The target is the aflatoxin biosynthesis ketoreductase Nor-1 from leotiomyceta: MAPTIVLISGANRGIGKGILELYLSKPNHTVIAANRDPNHPSSKALADLPKGEGSSLVLVKVDATVSTDALEAVKQLGSQGIDHIDIVIANAGVCYAWPKVSEVKAEDIQGHFVPNVHGFVWLYQATLPLLKKSKLGKFISIGSSAGYLTVSLLPNLNSLSNQLDMPNSAYAPSKVAVHWLTKAIHREEPTLIAFPIDPGWVQTDLGNIGANHFGFDAAPLGVAECAAGLDKVIAESTRETHGGKFYKWDGEVLPW

The starting nanobody, numbered sequentially along its chain, is: ELQLVESGGGLVQAGGSLTVSCAASGFNFSTNVMGWSRQAPGKERELVAAILSDGDAAYADTVKGRFTISRDNAKNTLYLQMNSLKPEDTAMYYCAKLFGFAGGFGAYWGQGTQVTVSG

Modelled complex:
């Protein structure tokens, strides 16, 4: 039976590594780690991870700031006999500054948009032909609650704002862009299942910062539990039920 | 649709007690972090209590020992028991769905319920 082929960007740490570990532990999976630097110790360490029976790991270089890397990675995959991809999980991104709109520097806007948005688009464009060769190609973007904008107005109630209520004028807009683009991909590609998933509030270095603000030592969701939730949502997804909709790791449908 | 509907506010004498509650719908209540914020006239909104899905709770210093946050995941209901109330506790109290992400956090909240402490 042919293996399921999964590509994950930014797969050497955090949520991306957790997802990679889960898929690699399954039998009959080819897991492609599309990492910024395959020679970094965190990328090399992936080779030591347990593998399910018949499963394999493929490393390729994709720096989300380099416009040609995704296409070169796809060429490399072709030369290794990989002629389709079943699931692409666009996870790579950065978050390093939290400015007010009145203070955001252009270089910090660019510094988030290039990897988070341009790199996202380049990965999609490069992998699209391989996704279309799958029997049921899935393009999953890792979204964020930082990108929530839409407010659902209810009769006789005050509207609730979904927009983040703290300074975040570089990273948060980049996630809005990812959500919008993923919805557009769904509309443009009738043979694909495409939607963003919010991974939740995960126990990573950055996720724990928010938890400390509320007086807790750690974020509520472990990386392994997050990965299991993402896997379940992706596995159960259909174009009708999930395509073009915003999902959470626990299966909740989110407003935009 | 996400809804947070507060109730149970009212007028109470200083030293008294009051419980406010929040009916939640349109999201998976049991897996979400919840909290209570308050806003007095002319002041900034203040988070007074937060509670994890497992019941672990945290409190602002101004209310610690007097207020107790609790949740009933089966009924999708959040509670704030307020004891030893002071005039300074007079505020609009908002139920909040708290969320976090890489290096940040935020809240959704409802219309609120007014608590007024006389005396």
């Amino acid at each position: 039976m042919a293996p399921t082929i999964v590509l994950i960007s930014g797969a050497n740490r955090g949520i991306g590594k957790g997802i990679l570990e889960l898929y690699l532990s399954k039998p009959n999976h080819t897991v492609i780690a599309a990492n910024r630097d395959p020679n970094h110790p965190s990328s090399k360490a992936l080779a030591d991870l347990p593998k399910g029976e018949g499963s394999s790991l493929v490393l390729v270089k994709v720096d989300a700031t380099v416009s040609t890397d995704a296409l070169e990675a796809v060429k490399q995959l072709g030369s290794q006999g990989i002629d389709h991809i079943d699931i692409v999980i666009a996870n790579a991104g950065v978050c390093y500054a939290w400015p007010k709109v009145s203070e955001v520097k252009a270089e910090d806007i660019q510094g988030h948009f290039v990897p988070n948005v341009h790199g996202f688009v380049w990965l999609y464009q490069a992998t699209l032909p391989l996704l279309k060769k799958s029997k049921l190609g899935k393009f999953i973007s890792i979204g964020s609650s930082a990108g929530y904008l839409t407010v659902s107005l209810l009769p006789n109630l005050n509207s609730l704002s979904n927009q983040l209520d703290m300074p975040n004028s570089a990273y948060a807009p980049s996630k809005v862009a990812v959500h919008w683009l993923t919805k557009a991909i769904h509309r443009e590609e009738p043979t694909l299942i495409a939607f963003p998933i919010d991974p939740g509030w995960v126990q990573t270095d950055l996720g724990n910062i928010g938890a400390n603000h509320f007086g807790f030592d750690a974020a509520p969701l472990g990386v392994a539990e997050c990965a299991a939730g993402l896997d379940k949502v992706i596995a159960e997804s259909t174009r009708e039920t999930h395509g073009g909709k915003f999902y959470k790791w626990d299966g909740e449908v989110l407003p935009w | 649709e996400l809804q947070l509907v507060e109730s149970g506010g009212g007028l109470v004498q200083a030293g008294g007690s009051l419980t406010v509650s929040c009916a939640a719908s349109g999201f998976n209540f049991s897996t979400n972090v919840m909290g209570w914020s308050r806003q007095a006239p002319g002041k900034e909104r203040e988070l007074v209590a937060a509670i994890l899905s497992d019941g672990d709770a945290a409190y602002a210093d101004t209310v610690k020992g007097r207020f107790t946050i609790s949740r009933d995941n089966a009924k999708n209901t959040l509670y704030l028991q307020m004891n030893s109330l002071k005039p300074e506790d007079t505020a609009m109290y908002y139920c909040a769905k708290l969320f976090g992400f890489a290096g940040g956090f935020g809240a959704y909240w409802g219309q609120g319920t007014q608590v007024t402490v006389s005396g």

Every structure and binding outcome described here is computed rather than measured.

Round 1 puts leucine in place of Phe101 and arginine in place of Ala102 in the binder's CDR3. Predicted affinity declines from that of the starting design, which remains the incumbent. Phe101 originally rests against target Ala146, Leu164 and Tyr171, and Ala102 against target Leu206. A charged arginine may suit this largely nonpolar patch poorly, but the variant cannot be placed reliably and the edits are not separated.

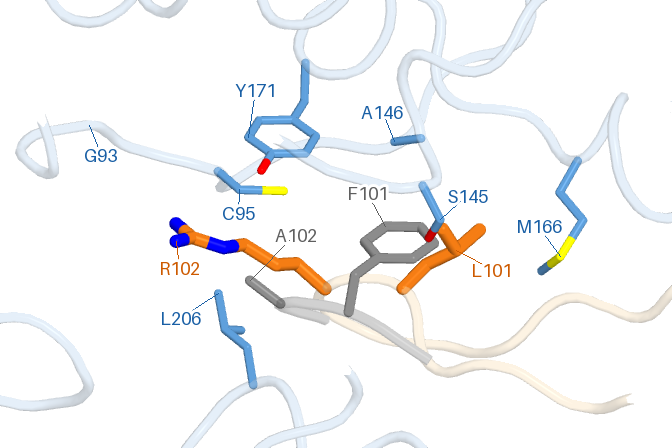
Leucine in place of Phe101 and arginine in place of Ala102 near target Ala146, Tyr171 and Leu206, with old side chains gray, new ones orange and target residues blue. Throughout, dashed lines are the polar contacts of just the one model drawn; only those that persist from model to model count as bonds in the text.

Round 2 puts asparagine in place of Phe27 (CDR1), leucine in place of Asp56 (CDR2) and valine in place of Gly103 (CDR3). The computed outcome for target engagement is a loss. Binder Phe27 and Asp56 only graze the target, whereas the Gly103 backbone hydrogen-bonds to target Trp98 and the Leu206 backbone. Valine may disturb that close approach, though no dependable pose emerges to show it.

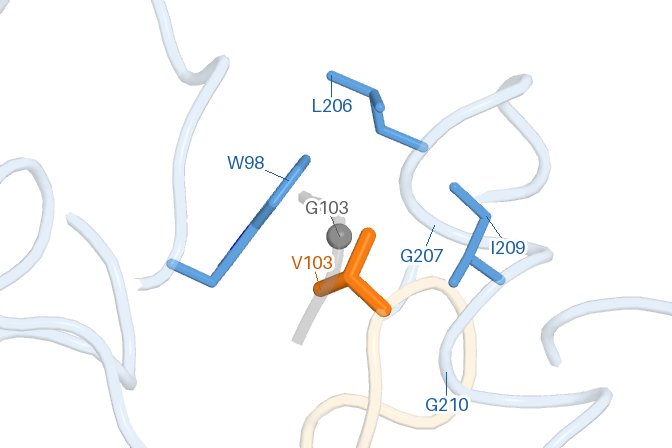
Valine in place of Gly103 near target Trp98 and Leu206, with the variant laid onto the earlier design's pose.

Round 3 puts leucine in place of Gly103, glutamate in place of Gly106 and serine in place of Tyr108, all in CDR3. The variant is expected to bind about as well as the incumbent and is not kept. It adopts a different pose, losing the hydrogen bonds of position 103 and the packing of position 108 against target Ser161 and Asn162. Binder Glu106 may compensate by meeting target Val151 and hydrogen-bonding to the backbone of Ser152 and Leu153.

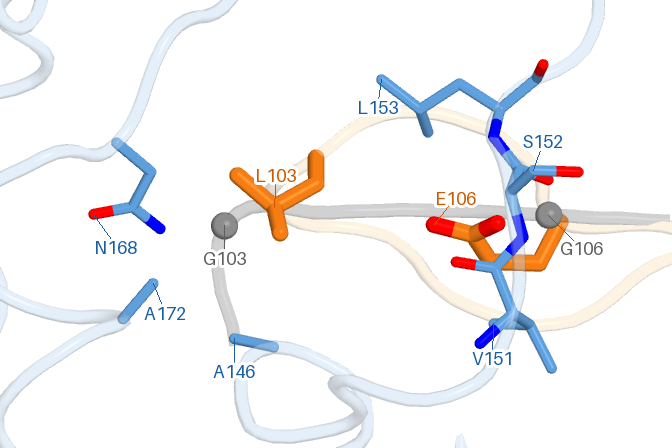
Leucine in place of Gly103 and glutamate in place of Gly106 near target Ala146, Val151, Ser152 and Leu153, with the old binder laid onto the new pose.

Round 4 puts methionine in place of Phe99 and tryptophan in place of Gly103. Under these CDR3 edits, modelled binding is essentially unaffected. The pose shifts, and binder position 99 moves from target Ser145 to Tyr148. Binder Trp103 lies against target Trp98 and Leu206, apparently trading hydrogen bonds for nonpolar contact, while binder Val33, Leu47 and Ala50 lose their respective contacts with target Pro220, Phe214 and Phe216.

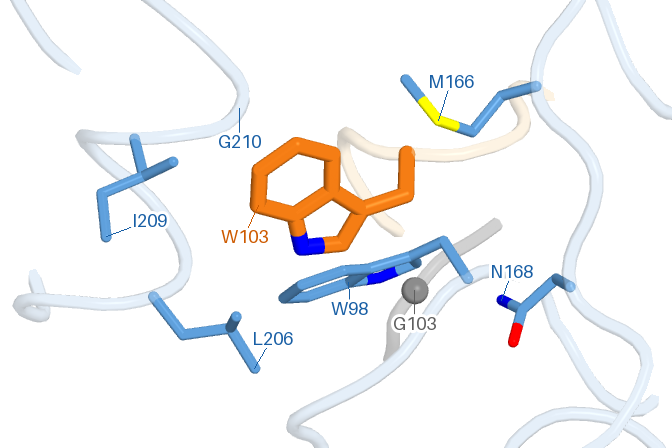
Tryptophan in place of Gly103 near target Trp98 and Leu206, with the old binder laid onto the new pose.

In round 5, isoleucine in place of both Leu98 and Ala107 in CDR3 yields a binder predicted to grip the target about as firmly as the incumbent. Ile98 keeps target Phe214 and also reaches Trp201, while position 107 stays at the fringe of the interface. The added packing brings no evident benefit, and neither edit is retained.

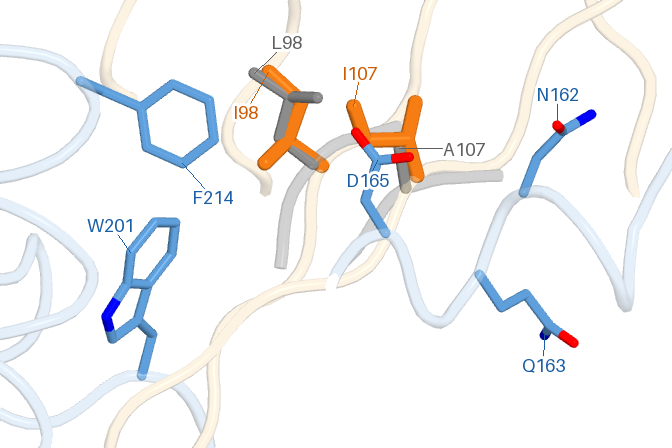
Isoleucine in place of Leu98 and Ala107 near target Asn162, Asp165, Trp201 and Phe214.

Round 6 puts threonine in place of Ala57 (CDR2) and phenylalanine in place of Leu98. Predicted affinity shows no real departure from the incumbent. Binder position 57 still only brushes target Phe216, and binder Phe98 meets target Phe214 as leucine does, suggesting that an aromatic ring adds little there.

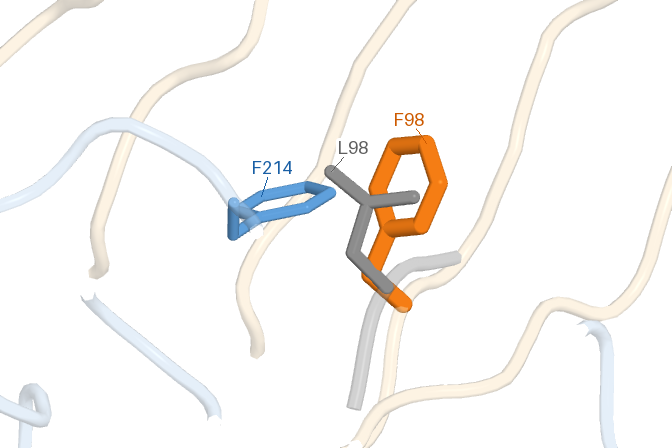
Phenylalanine in place of Leu98 beside target Phe214.

Round 7 puts glycine in place of Ala58 (CDR2), asparagine in place of Gly104 and proline in place of Tyr108 (both CDR3). The computed outcome is a large loss of engagement, with no trustworthy pose. In the incumbent, Ala58 sits against target Gly215 and Phe216, Tyr108 meets target Ser161 and Asn162, and Gly104 makes only glancing contact. Each edit alters backbone freedom, so distorted loops are a plausible but unconfirmed cause.

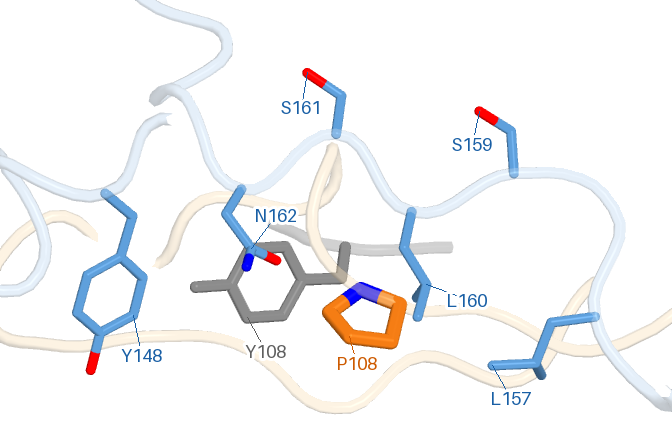
Proline in place of Tyr108 near target Ser161 and Asn162.

Round 8 puts phenylalanine in place of Ala58 and glutamine in place of Phe101. This binder is expected to bind less avidly than the incumbent, and its placement is uncertain. Polar glutamine may be a poor partner for target Ala146, Leu164 and Tyr171, or the new ring may crowd target Gly215 and Phe216.

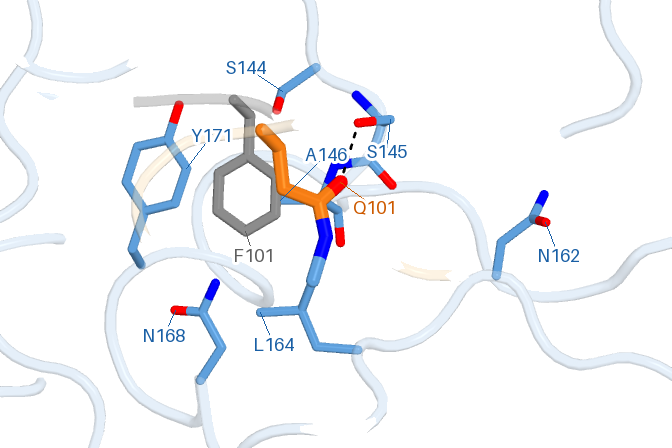
Glutamine in place of Phe101 near target Ala146, Leu164 and Tyr171.

Round 9 puts isoleucine in place of Asn28 (CDR1) and lysine in place of Asp56 (CDR2). Under these edits, predicted binding is better, and the variant becomes the incumbent. Where Asn28 only skims target Asp250 and Glu252, Ile28 settles against Asp250, and binder Thr31 gains packing with target Trp249 and Asp250. Binder Lys56 remains marginal to target Phe216. A snugger CDR1 may explain the gain, although the charge reversal could also contribute.

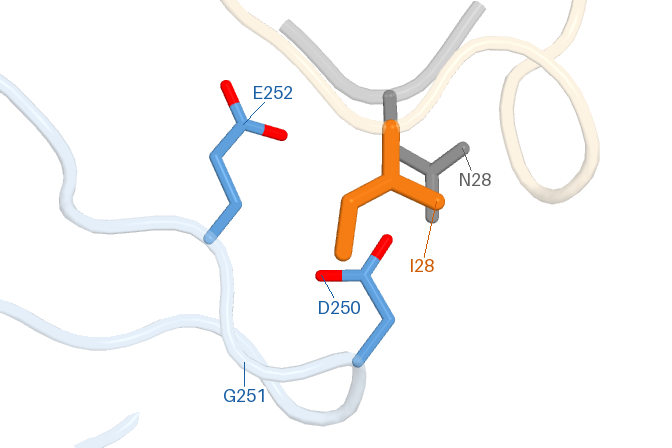
Isoleucine in place of Asn28 near target Asp250 and Glu252.

In round 10, leucine in place of Ala58, threonine in place of Leu98 and asparagine in place of Gly103 yield a binder predicted to grip less firmly than the incumbent. Leu58 reaches target Phe214, but binder Thr98 and Leu47 lose that ring, and binder Ala50 loses target Phe216. Position 103 also gives up its backbone hydrogen bond to target Leu206. These losses probably outweigh the added contact.

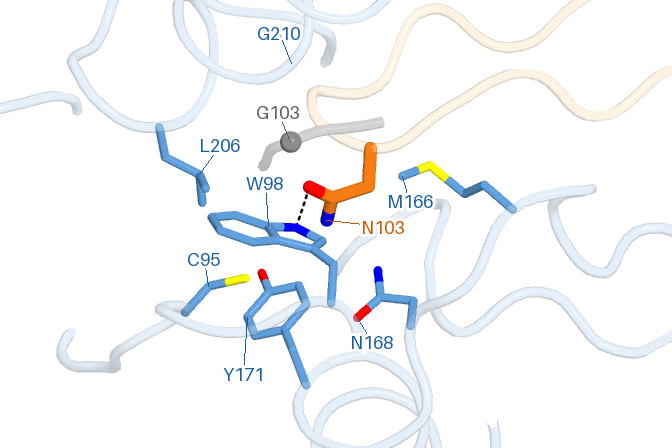
Asparagine in place of Gly103 near target Met166, Asn168 and Leu206.

Round 11 puts methionine in place of Leu52 and asparagine in place of Ala58 in CDR2, with isoleucine in place of Ala107 in CDR3. Predicted affinity improves on the incumbent, and all three are carried forward. Met52 adds target Ala219 to its contacts with Phe216 and Pro220. Binder Asn58 lies against target Gly215 and Phe216 and hydrogen-bonds to the Phe214 backbone, a role suited to its small amide. Binder Ile107, peripheral in round 5, now meets target Phe214. The gain comes despite a lost salt bridge between binder Lys97 and target Glu252, and cannot be assigned to one edit.

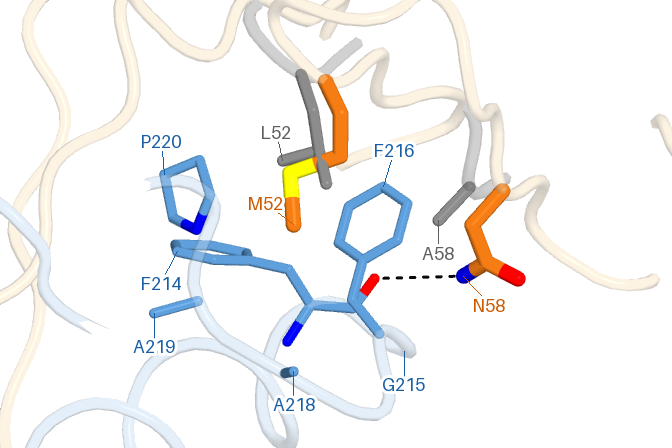
Methionine in place of Leu52 and asparagine in place of Ala58 near target Phe214, Phe216, Ala219 and Pro220.

Round 12 puts lysine in place of Met52 and glutamate in place of Phe99. The computed outcome for engagement is no appreciable change, so the incumbent stands. Binder Lys52 keeps target Phe216 and Pro220 and hydrogen-bonds to the Ala218 backbone. Binder Glu99 forms a salt bridge with target Lys248 but also approaches target Asp198. That repulsion, with lost packing at binder Leu98 and Phe105, may cancel the new polar contacts.

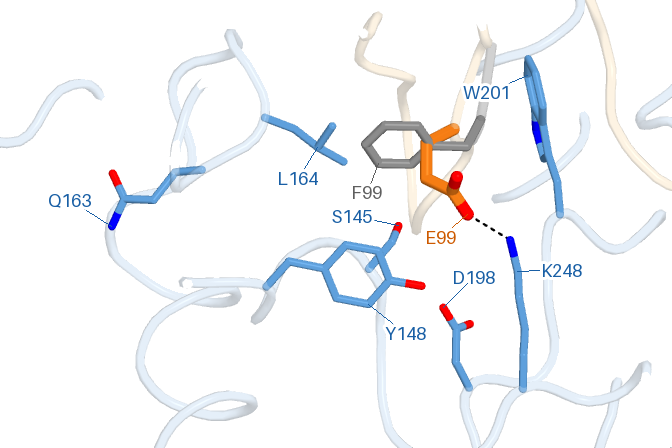
Glutamate in place of Phe99 near target Ser145, Asp198 and Lys248.

Round 13 puts proline in place of Ser53 in CDR2. The variant is expected to bind more avidly than the incumbent and replaces it. Serine hardly reaches target Pro220, whereas the proline ring rests against it. The credit belongs to this lone edit, which may work through nonpolar contact, a stiffer loop or both.

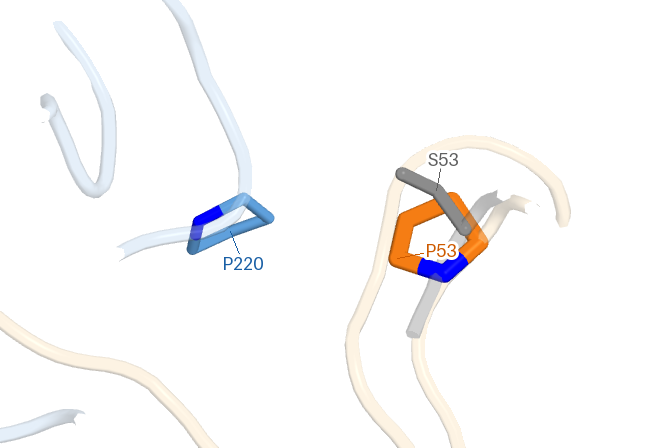
Proline in place of Ser53 beside target Pro220.

Round 14 puts phenylalanine in place of Met52 and histidine in place of Tyr108. Modelled binding is essentially unaffected, and neither edit is kept. Binder Phe52 covers target Phe216, Ala219 and Pro220, but binder Pro53 loses its contact with Pro220, which suggests an even trade. Position 108 now only skirts target Ser161 and Asn162 with either side chain.

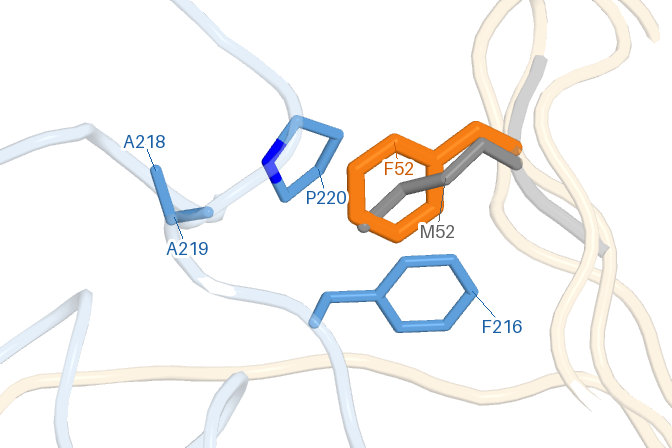
Phenylalanine in place of Met52 near target Phe216, Ala219 and Pro220.

In round 15, leucine in place of Phe101, tyrosine in place of Ala102 and serine in place of Gly104 yield a binder predicted to grip about as firmly as the incumbent, which stays. Leu101 preserves contact with target Ala146 and Leu164. Binder Tyr102 keeps target Cys95, Tyr171 and Leu206 and hydrogen-bonds through its backbone to target Trp98, while binder Ser104 remains peripheral. This tolerance points to arginine as the likelier problem in round 1, although the surrounding sequence differs.

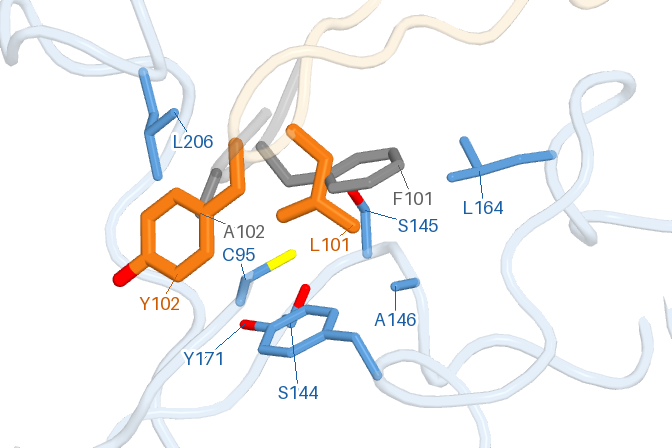
Leucine in place of Phe101 and tyrosine in place of Ala102 near target Cys95, Ala146, Leu164, Tyr171 and Leu206.

Round 16 puts isoleucine in place of Leu98 on its own. Predicted affinity stays level with the incumbent. As in round 5, binder Ile98 touches target Trp201 as well as Phe214 without apparent advantage, and leucine is retained.

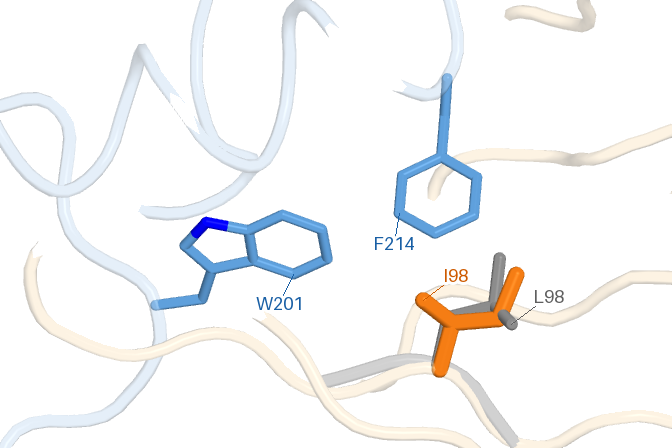
Isoleucine in place of Leu98 near target Trp201 and Phe214.

The best design overall comes from round 13 and carries Ile28, Met52, Pro53, Lys56, Asn58 and Ile107. It is predicted to bind far better than the starting design, with moderate confidence in the modelled interface. Its sequence is: ELQLVESGGGLVQAGGSLTVSCAASGFIFSTNVMGWSRQAPGKERELVAAIMPDGKANYADTVKGRFTISRDNAKNTLYLQMNSLKPEDTAMYYCAKLFGFAGGFGIYWGQGTQVTVSG

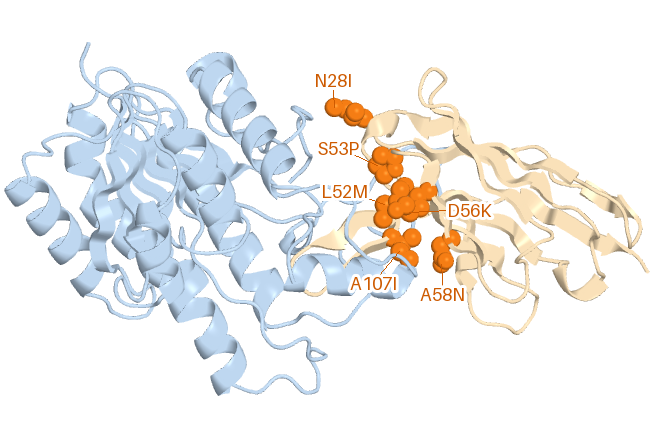
The final complex, with the target pale blue, the binder pale orange and side chains that differ from the start shown as orange spheres.

The predictions favor a binder that covers target Phe214, Phe216 and Pro220 with mostly nonpolar side chains. Binder Leu47, Leu98, Phe105 and Ile107 gather around the first, while Val33, Ala50, Met52 and Pro53 cover the other two. Proline at binder position 53 has the most direct support. Asparagine at 58, bonded to the target backbone, is favored jointly with Met52 and Ile107. Likewise, isoleucine at 28, against target Asp250 and Glu252, is favored jointly with binder Lys56. Nearby in CDR1, polar Thr31 and Asn32 hydrogen-bond to target Asp250 and Lys248.

In CDR3, the predictions favor hydrophobic residues at 98 and 101 and an uncharged one at 102. Of the residues tried at 103, only glycine keeps the backbone hydrogen bonds to target Trp98 and Leu206, though variants with leucine or tryptophan break even in altered poses. Larger rings at 52 or 98 bring no predicted gain. Arginine at 102, glutamine at 101, threonine at 98, valine or asparagine at 103, asparagine at 104, proline at 108, and glycine, leucine or phenylalanine at 58 appear only in variants predicted to bind worse. They are best avoided, with the caveat that each is tested only alongside other edits.